Side-chain substitutions in a minibinder against a stress responsive alpha/beta barrel protein

The starting design is a 64-residue minibinder whose three helices lie against a stress responsive alpha/beta barrel protein from Bacteroidia. All structures and binding effects described here are computed, not measured.

Target sequence: MIKHIVLFKFKEDLPAAEKKSKSEKIKAELEGLINKVETLRKMEVGININPDEDYDLSLVSEFDNMEGLKAYAVHPDHVKAGAGIREILEKRACVDYEV

Starting design: SENLTPKQRRMKKMWLAEAIRFLEYGKKQYKGMEGATEFFEELIEMVKKMTYRQLRYFVDLINI

Predicted structure:
């Protein structure tokens, strides 16, 4: 099993109301990939509630192997979701590990 | 503006090649999916027209 974990920080100049609405839209879109991407075993998107922490959004996902993760990465619906996130993204952190 | 240094031109070419490899892999992987071939072909044409800065951001998001 492979865990794929990503943290997203939105651009600093994005208004708080827009961060909230974008976070909710992104959460729904990414979690919906469970029904579209055959290799995606688990998907959970968390919206940060702690004002003292810097990142806005987390993604926690699982795959059987790296081939499954690669198929997810290139899936048209994932690429479309990524394009939308890219428009408002300041930085991204990622770790992939075996369980 | 596209006034690139020699180093920046080399990096742009490398990123373009990487983006094309990613999109061609996706096109092959999802060949049977409705609309997927057109989706990847349109993106391939789009990345060929990207600026240095646009292409850097594109590659940063697809490298994982």
């Amino acid at each position: 099993m492979i865990k794929h974990i990503v943290l997203f920080k939105f651009k600093e100049d994005l208004p708080a109301a827009e961060k909230k609405s974008k976070s909710e839209k992104i959460k729904a879109e990414l979690e919906g990939l469970i029904n579209k991407v055959e290799t995606l075993r688990k998907m959970e998107v968390g919206i940060n509630i702690n004002p003292d922490e810097d990142y806005d959004l987390s993604l926690v996902s699982e795959f059987d192997n790296m081939e499954g993760l690669k198929a997810y990465a290139v899936h048209p619906d994932h690429v479309k979701a990524g394009a939308g996130i890219r428009e408002i993204l300041e930085k991204r952190a990622c770790v992939d590990y075996e369980v | 503006s596209e006034n690139l240094t020699p180093k920046q031109r080399r990096m742009k070419k490398m990123w373009l090649a990487e983006a094309i490899r990613f999109l061609e892999y996706g096109k092959k992987q999802y060949k049977g999916m409705e609309g997927a071939t057109e989706f990847f072909e349109e993106l391939i044409e789009m990345v060929k027209k990207m600026t240095y800065r646009q292409l850097r951001y594109f590659v940063d998001l697809i490298n994982i």

Binder helices 1 and 2 present a largely aromatic face to the target's mostly helical stretch from K70 to K80. Helix 3 lies against target R86, and the binder's last residue reaches target R92 on a strand. Each variant is made from, and compared with, the best design so far, called the incumbent. Substituted positions always belong to the binder.

The first variant is F22Y/F39Y. F22, in helix 1, touches target A73, V74 and V79, while F39, in helix 2, rests on target P76, V79 and K80. The variant is predicted to bind far worse. It has no reliable placement on the target. Burying hydroxyls against mostly nonpolar groups may be costly, though the pair does not show which matters more.

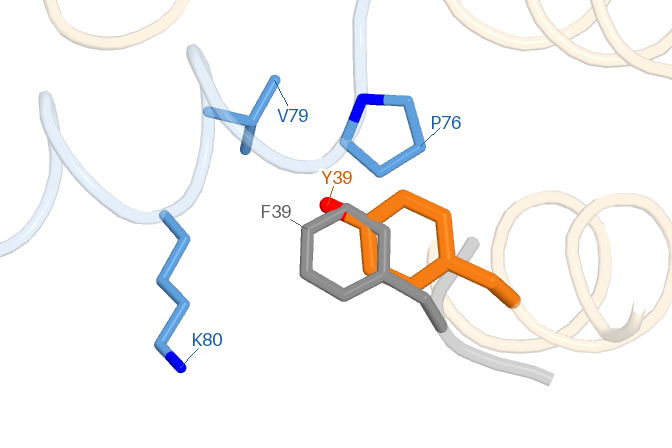
Binder F39Y beside target P76, V79 and K80, with the old side chain in gray, the new one in orange and target residues in blue. In every panel, a dashed line is a polar contact in that particular model; the text counts only contacts that most of the models share.

G26A/F58Q alters a helix 1 glycine that grazes target V74 and a helix 3 ring that lies against target R86. Predicted binding is essentially unchanged, so the starting design remains the incumbent. A26 now rests on target V74 and Q58 hydrogen bonds to target R86. Binder F40 also reaches target V79, and binder Y57 bonds to the target backbone at R86 and L89, yet these added contacts bring no net advantage.

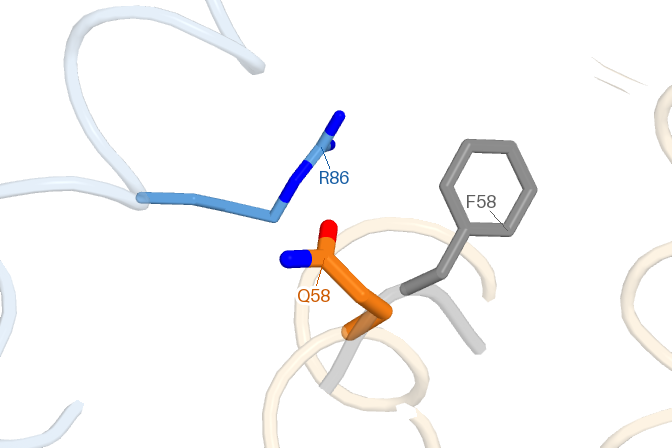
Binder F58Q beside target R86.

In Y25A/F40W, the helix 1 tyrosine covering target K70 and V74 is cut back to a methyl group, and the helix 2 phenylalanine on target P76 is enlarged. Far worse binding is predicted, and no dependable complex emerges. Lost packing at position 25, crowding at position 40, or both could be responsible.

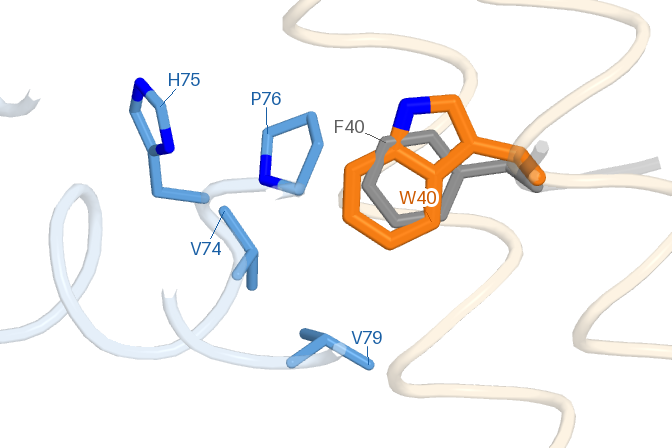
Binder F40W with target V74, H75, P76 and V79.

F39V/F40L puts smaller aliphatic side chains in place of the adjacent helix 2 rings that meet at target P76. This variant is also predicted to bind far worse. Its position on the target is uncertain, perhaps because valine and leucine cannot fill the space around the proline, whose ring is a good partner for aromatic faces.

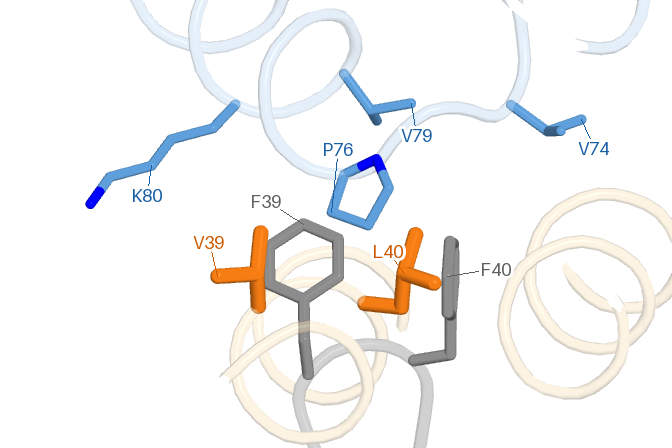
Binder F39V/F40L with target V74, P76, V79 and K80.

G26V/F58D returns to the glycine near target V74 and the phenylalanine on target R86. The pair is predicted to bind far worse, with no trustworthy bound structure. Since alanine and glutamine are tolerated together here, the branched valine may be too bulky, or the short, charged aspartate may be a poor fit despite the nearby arginine.

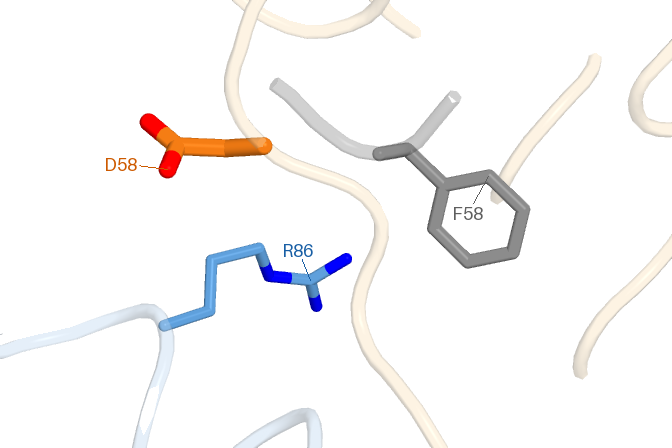
Binder F58D near target R86, with the variant laid onto the earlier design's pose.

F22L/Y30M replaces two helix 1 rings. F22 touches target A73, V74 and V79, while Y30 lies against target A71, V74, H75 and P76 and hydrogen bonds to the A71 backbone. The prediction is for far worse binding, and the starting design stays. No settled interface is available to inspect. Methionine cannot reproduce the tyrosine's hydroxyl bond, which is a plausible cause, but the leucine may contribute.

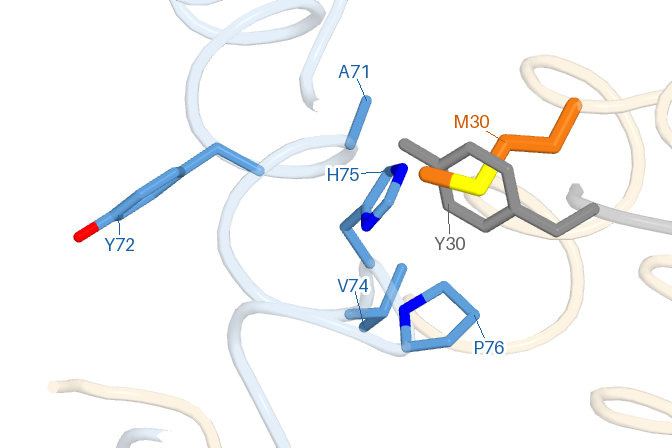
Binder Y30M with target A71, Y72, V74, H75 and P76.

F40Y/Y57N adds a hydroxyl to the ring on target P76 and shortens a helix 3 residue that leans on target R86. This variant is predicted to bind better and becomes the incumbent. Y40 keeps the proline contact and hydrogen bonds to the backbone of target V74, while N57 still touches the arginine. Binder I64 also gains contact with target F8 and a bond from its backbone to target Y72. The Y40 hydroxyl probably helps by finding a partner without sacrificing packing, although its effect is not separated from that of N57.

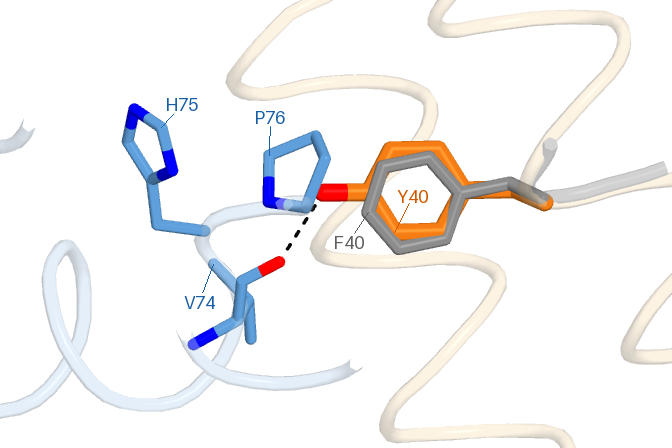
Binder F40Y with target V74, H75 and P76.

M33Q changes the loop between helices 1 and 2, where methionine lies over target H75 and P76. Predicted binding is worse. Glutamine is similar in length but only brushes those residues, suggesting that this patch prefers a nonpolar thioether to an amide.

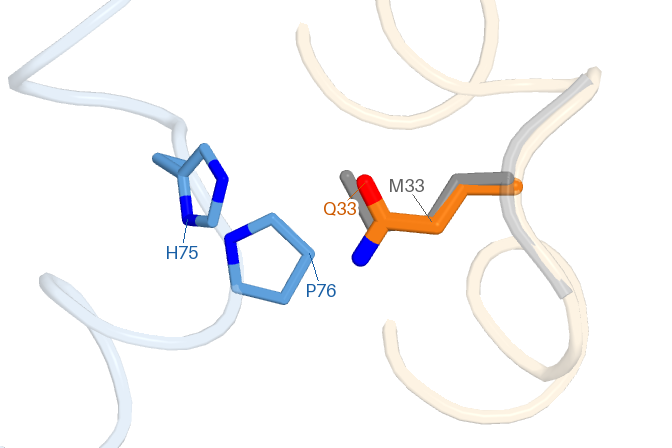
Binder M33Q beside target H75 and P76.

F39Y/N57D modifies the ring on target P76, V79 and K80 and places a negative charge on the residue touching target R86. The variant is predicted to bind worse and is set aside. Both new side chains keep the same neighbors, and D57 forms no salt bridge. The contacts do not explain the decline.

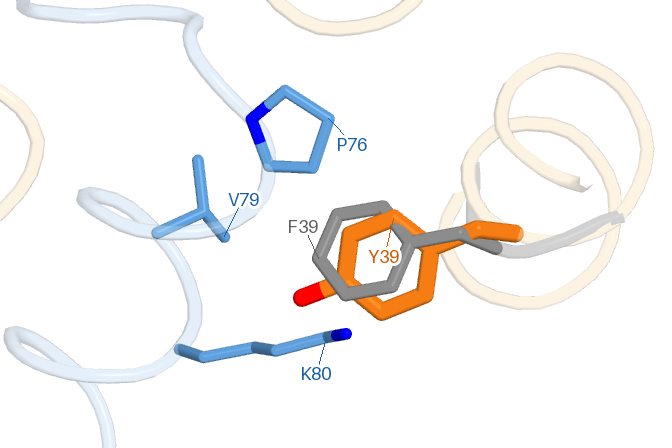
Binder F39Y with target P76, V79 and K80.

Y30H, made alone, replaces the tyrosine that bonds to the backbone of target A71 and sits against target V74, H75 and P76. It is predicted to bind far worse, and the binder can no longer be placed with confidence. The smaller, more polar ring probably cannot both fill this site and reach the backbone.

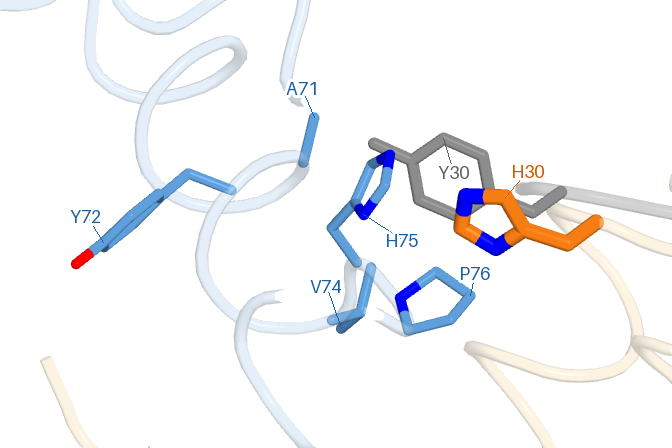
Binder Y30H with target A71, Y72, V74, H75 and P76.

L61V/I64S shrinks two residues near the binder's C terminus. In the incumbent, L61 touches target I85, R86 and L89, while I64 touches target F8 and H78 and bonds through its backbone to target H4 and Y72. Far better binding is predicted, and both substitutions are carried forward.

V61 sits against target G82, I85 and R86. S64 retains the backbone bonds, fits against target V6 and F8, and hydrogen bonds to target R92. Nearby, binder N57 now bonds to the target backbone at R86 and L89, and binder F58 rests on that arginine. The smaller side chains may together let helix 3 seat more closely and bring its polar groups within reach of partners.

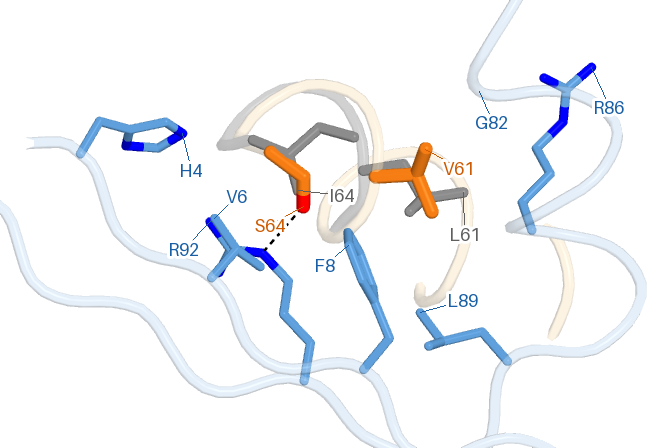
Binder L61V/I64S with target H4, V6, F8, G82, R86, L89 and R92.

Y30D/N57S exchanges two side chains that bond to the target backbone, Y30 at A71 and N57 at R86 and L89. The result is predicted to bind far worse and yields no credible docked arrangement. Given the outcome of Y30H, losing the tyrosine could be enough, though serine may also be too short to replace the asparagine.

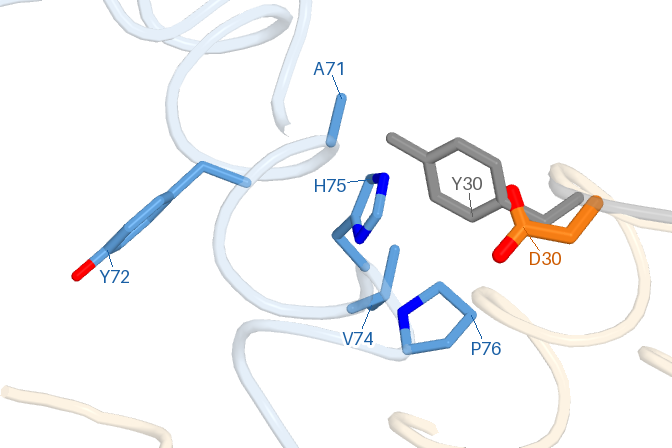
Binder Y30D near target A71, V74, H75 and P76, with the variant laid onto the earlier design's pose.

Y30W/I62E enlarges the ring beside target A71 and adds a charge in helix 3, where isoleucine only skims target A73 and H78. Binding is predicted to be worse. W30 preserves the tyrosine's contacts, including the backbone bond, and reaches target E38, while E62 stays peripheral. Small gains appear elsewhere, but binder N57 loses its bond to target L89 and binder D60 no longer rests on target R92. Tryptophan seems able to mimic tyrosine locally, so the cost may lie in a disturbed helix 3, with either substitution a possible cause.

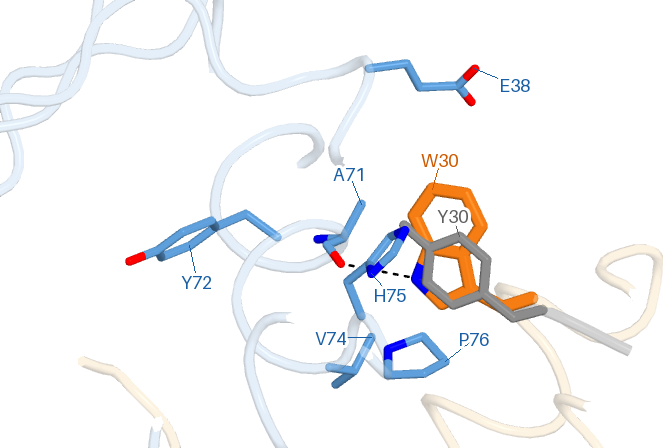
Binder Y30W with target E38, A71, V74, H75 and P76.

Y40F/V61N removes the hydroxyl bonded to target V74 and puts an amide in place of the valine on target G82, I85 and R86. The variant is predicted to bind worse. F40 keeps its proline contact without the bond, N61 touches target R92 instead of the helix, and binder N57 loses its bonds to the target backbone. Both substitutions plausibly contribute, and a new bond from the binder's S64 backbone to target H78 does not compensate.

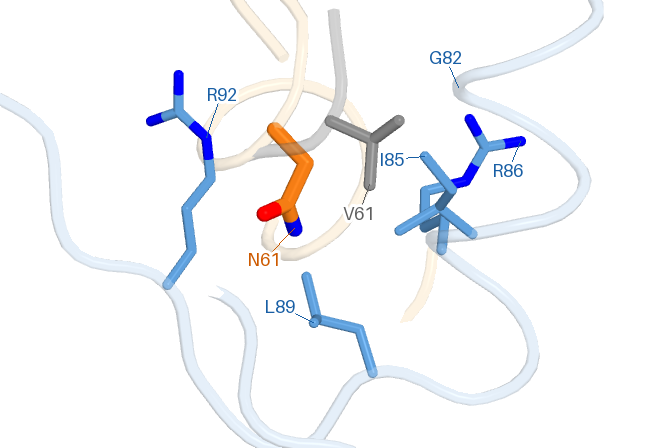
Binder V61N with target G82, I85, R86, L89 and R92.

N57Q/S64E lengthens both the asparagine bonded to target R86 and L89 and the serine bonded to target R92. Predicted binding is far worse. E64 forms a salt bridge with target R92, but Q57 lacks the backbone bonds, and packing is lost between binder D60 and target R92 and between binder V61 and target I85. The longer side chains probably unseat helix 3 at a cost that the charge pair cannot repay.

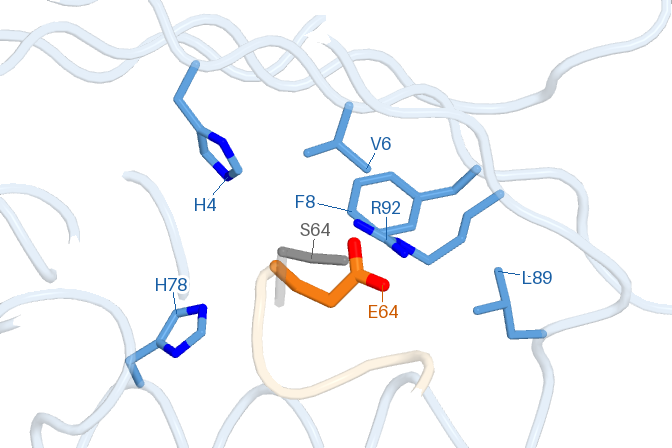
Binder S64E with target H4, V6, F8, H78, L89 and R92.

F22M substitutes a flexible chain for the helix 1 ring on target A73, V74 and V79. It is predicted to bind better and takes over as incumbent. M22 touches only target V74, while binder I62 now reaches target V79. Binder Q29 and M33 give up contacts with target V74 and H75, respectively. Methionine may leave the helices room to settle, although the contacts alone do not clearly account for the gain.

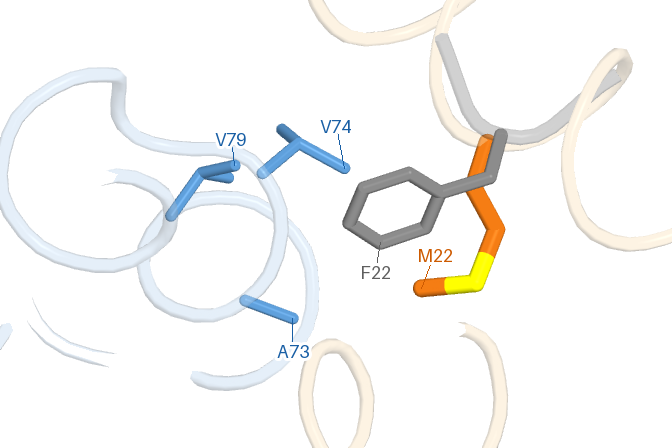
Binder F22M with target A73, V74 and V79.

Y30V/N57H replaces the tyrosine spanning target A71, V74, H75 and P76 and the asparagine bonded to the target backbone at R86 and L89. This pair is predicted to bind far worse. V30 makes no lasting contact, and binder M33 comes away from target P76. H57 keeps the bond to target L89 but not that to R86. The vacated tyrosine site is probably the larger loss, in keeping with Y30H.

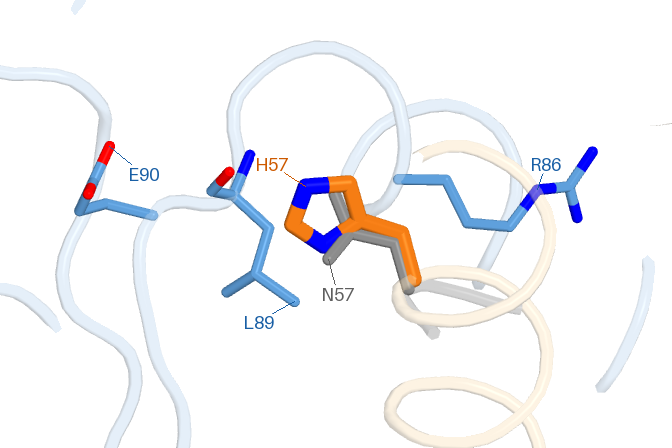
Binder N57H with target R86, L89 and E90.

N57I/S64W puts hydrophobic residues in place of the same asparagine and of the serine next to target V6, F8 and R92. Far worse binding is predicted, so neither is kept. W64 reaches among target F8, I26, L30, L59, G82 and I85 but loses the bonds to target H4 and R92, while I57 merely leans on target R86. Extensive nonpolar contact apparently does not make up for the lost hydrogen bonds.

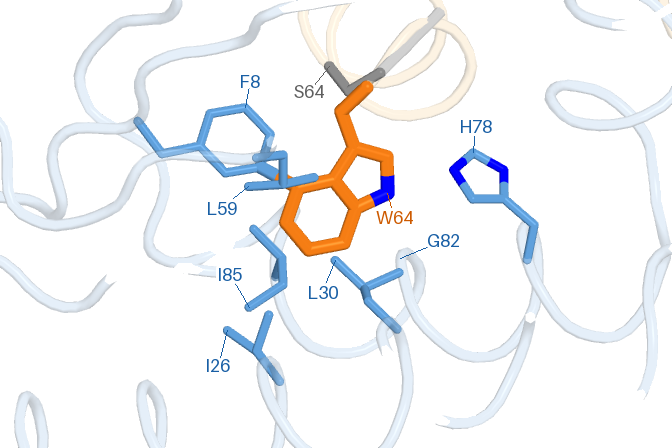
Binder S64W with target F8, I26, L30, L59, H78, G82 and I85.

The best design overall carries F22M/F40Y/Y57N/L61V/I64S. It is predicted to bind far better than the starting design, and its interface is modelled with confidence.

Final design: SENLTPKQRRMKKMWLAEAIRMLEYGKKQYKGMEGATEFYEELIEMVKKMTYRQLRNFVDVINS

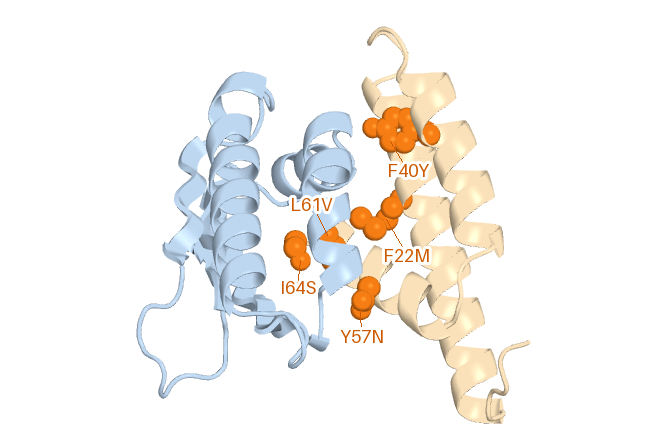
The whole final complex, with the target in pale blue, the binder in pale orange and side chains that differ from the start as orange spheres.

Around target A71 to P76, the predictions favor aromatic side chains that pack while hydrogen bonding to the backbone. Binder Y30 is the clearest case, since every variant with a smaller residue there is predicted to bind far worse. Y40 follows the same pattern, though it is never changed alone. Methionine is preferred to phenylalanine at binder position 22 and to glutamine at 33. Y25 and F39 complete this face, and paired substitutions argue against trimming either ring or adding a hydroxyl at 39.

Along helix 3 and the binder's tail, the predictions favor compact residues: asparagine at 57 to bond to the target backbone at R86 and L89, valine at 61 against target G82 and I85, and serine at 64 beside target V6, F8 and R92. These preferences all come from paired substitutions, so they are best treated as a set. Bulky or charged replacements that disturb this set are disfavored, even when they add a salt bridge or broad hydrophobic contact.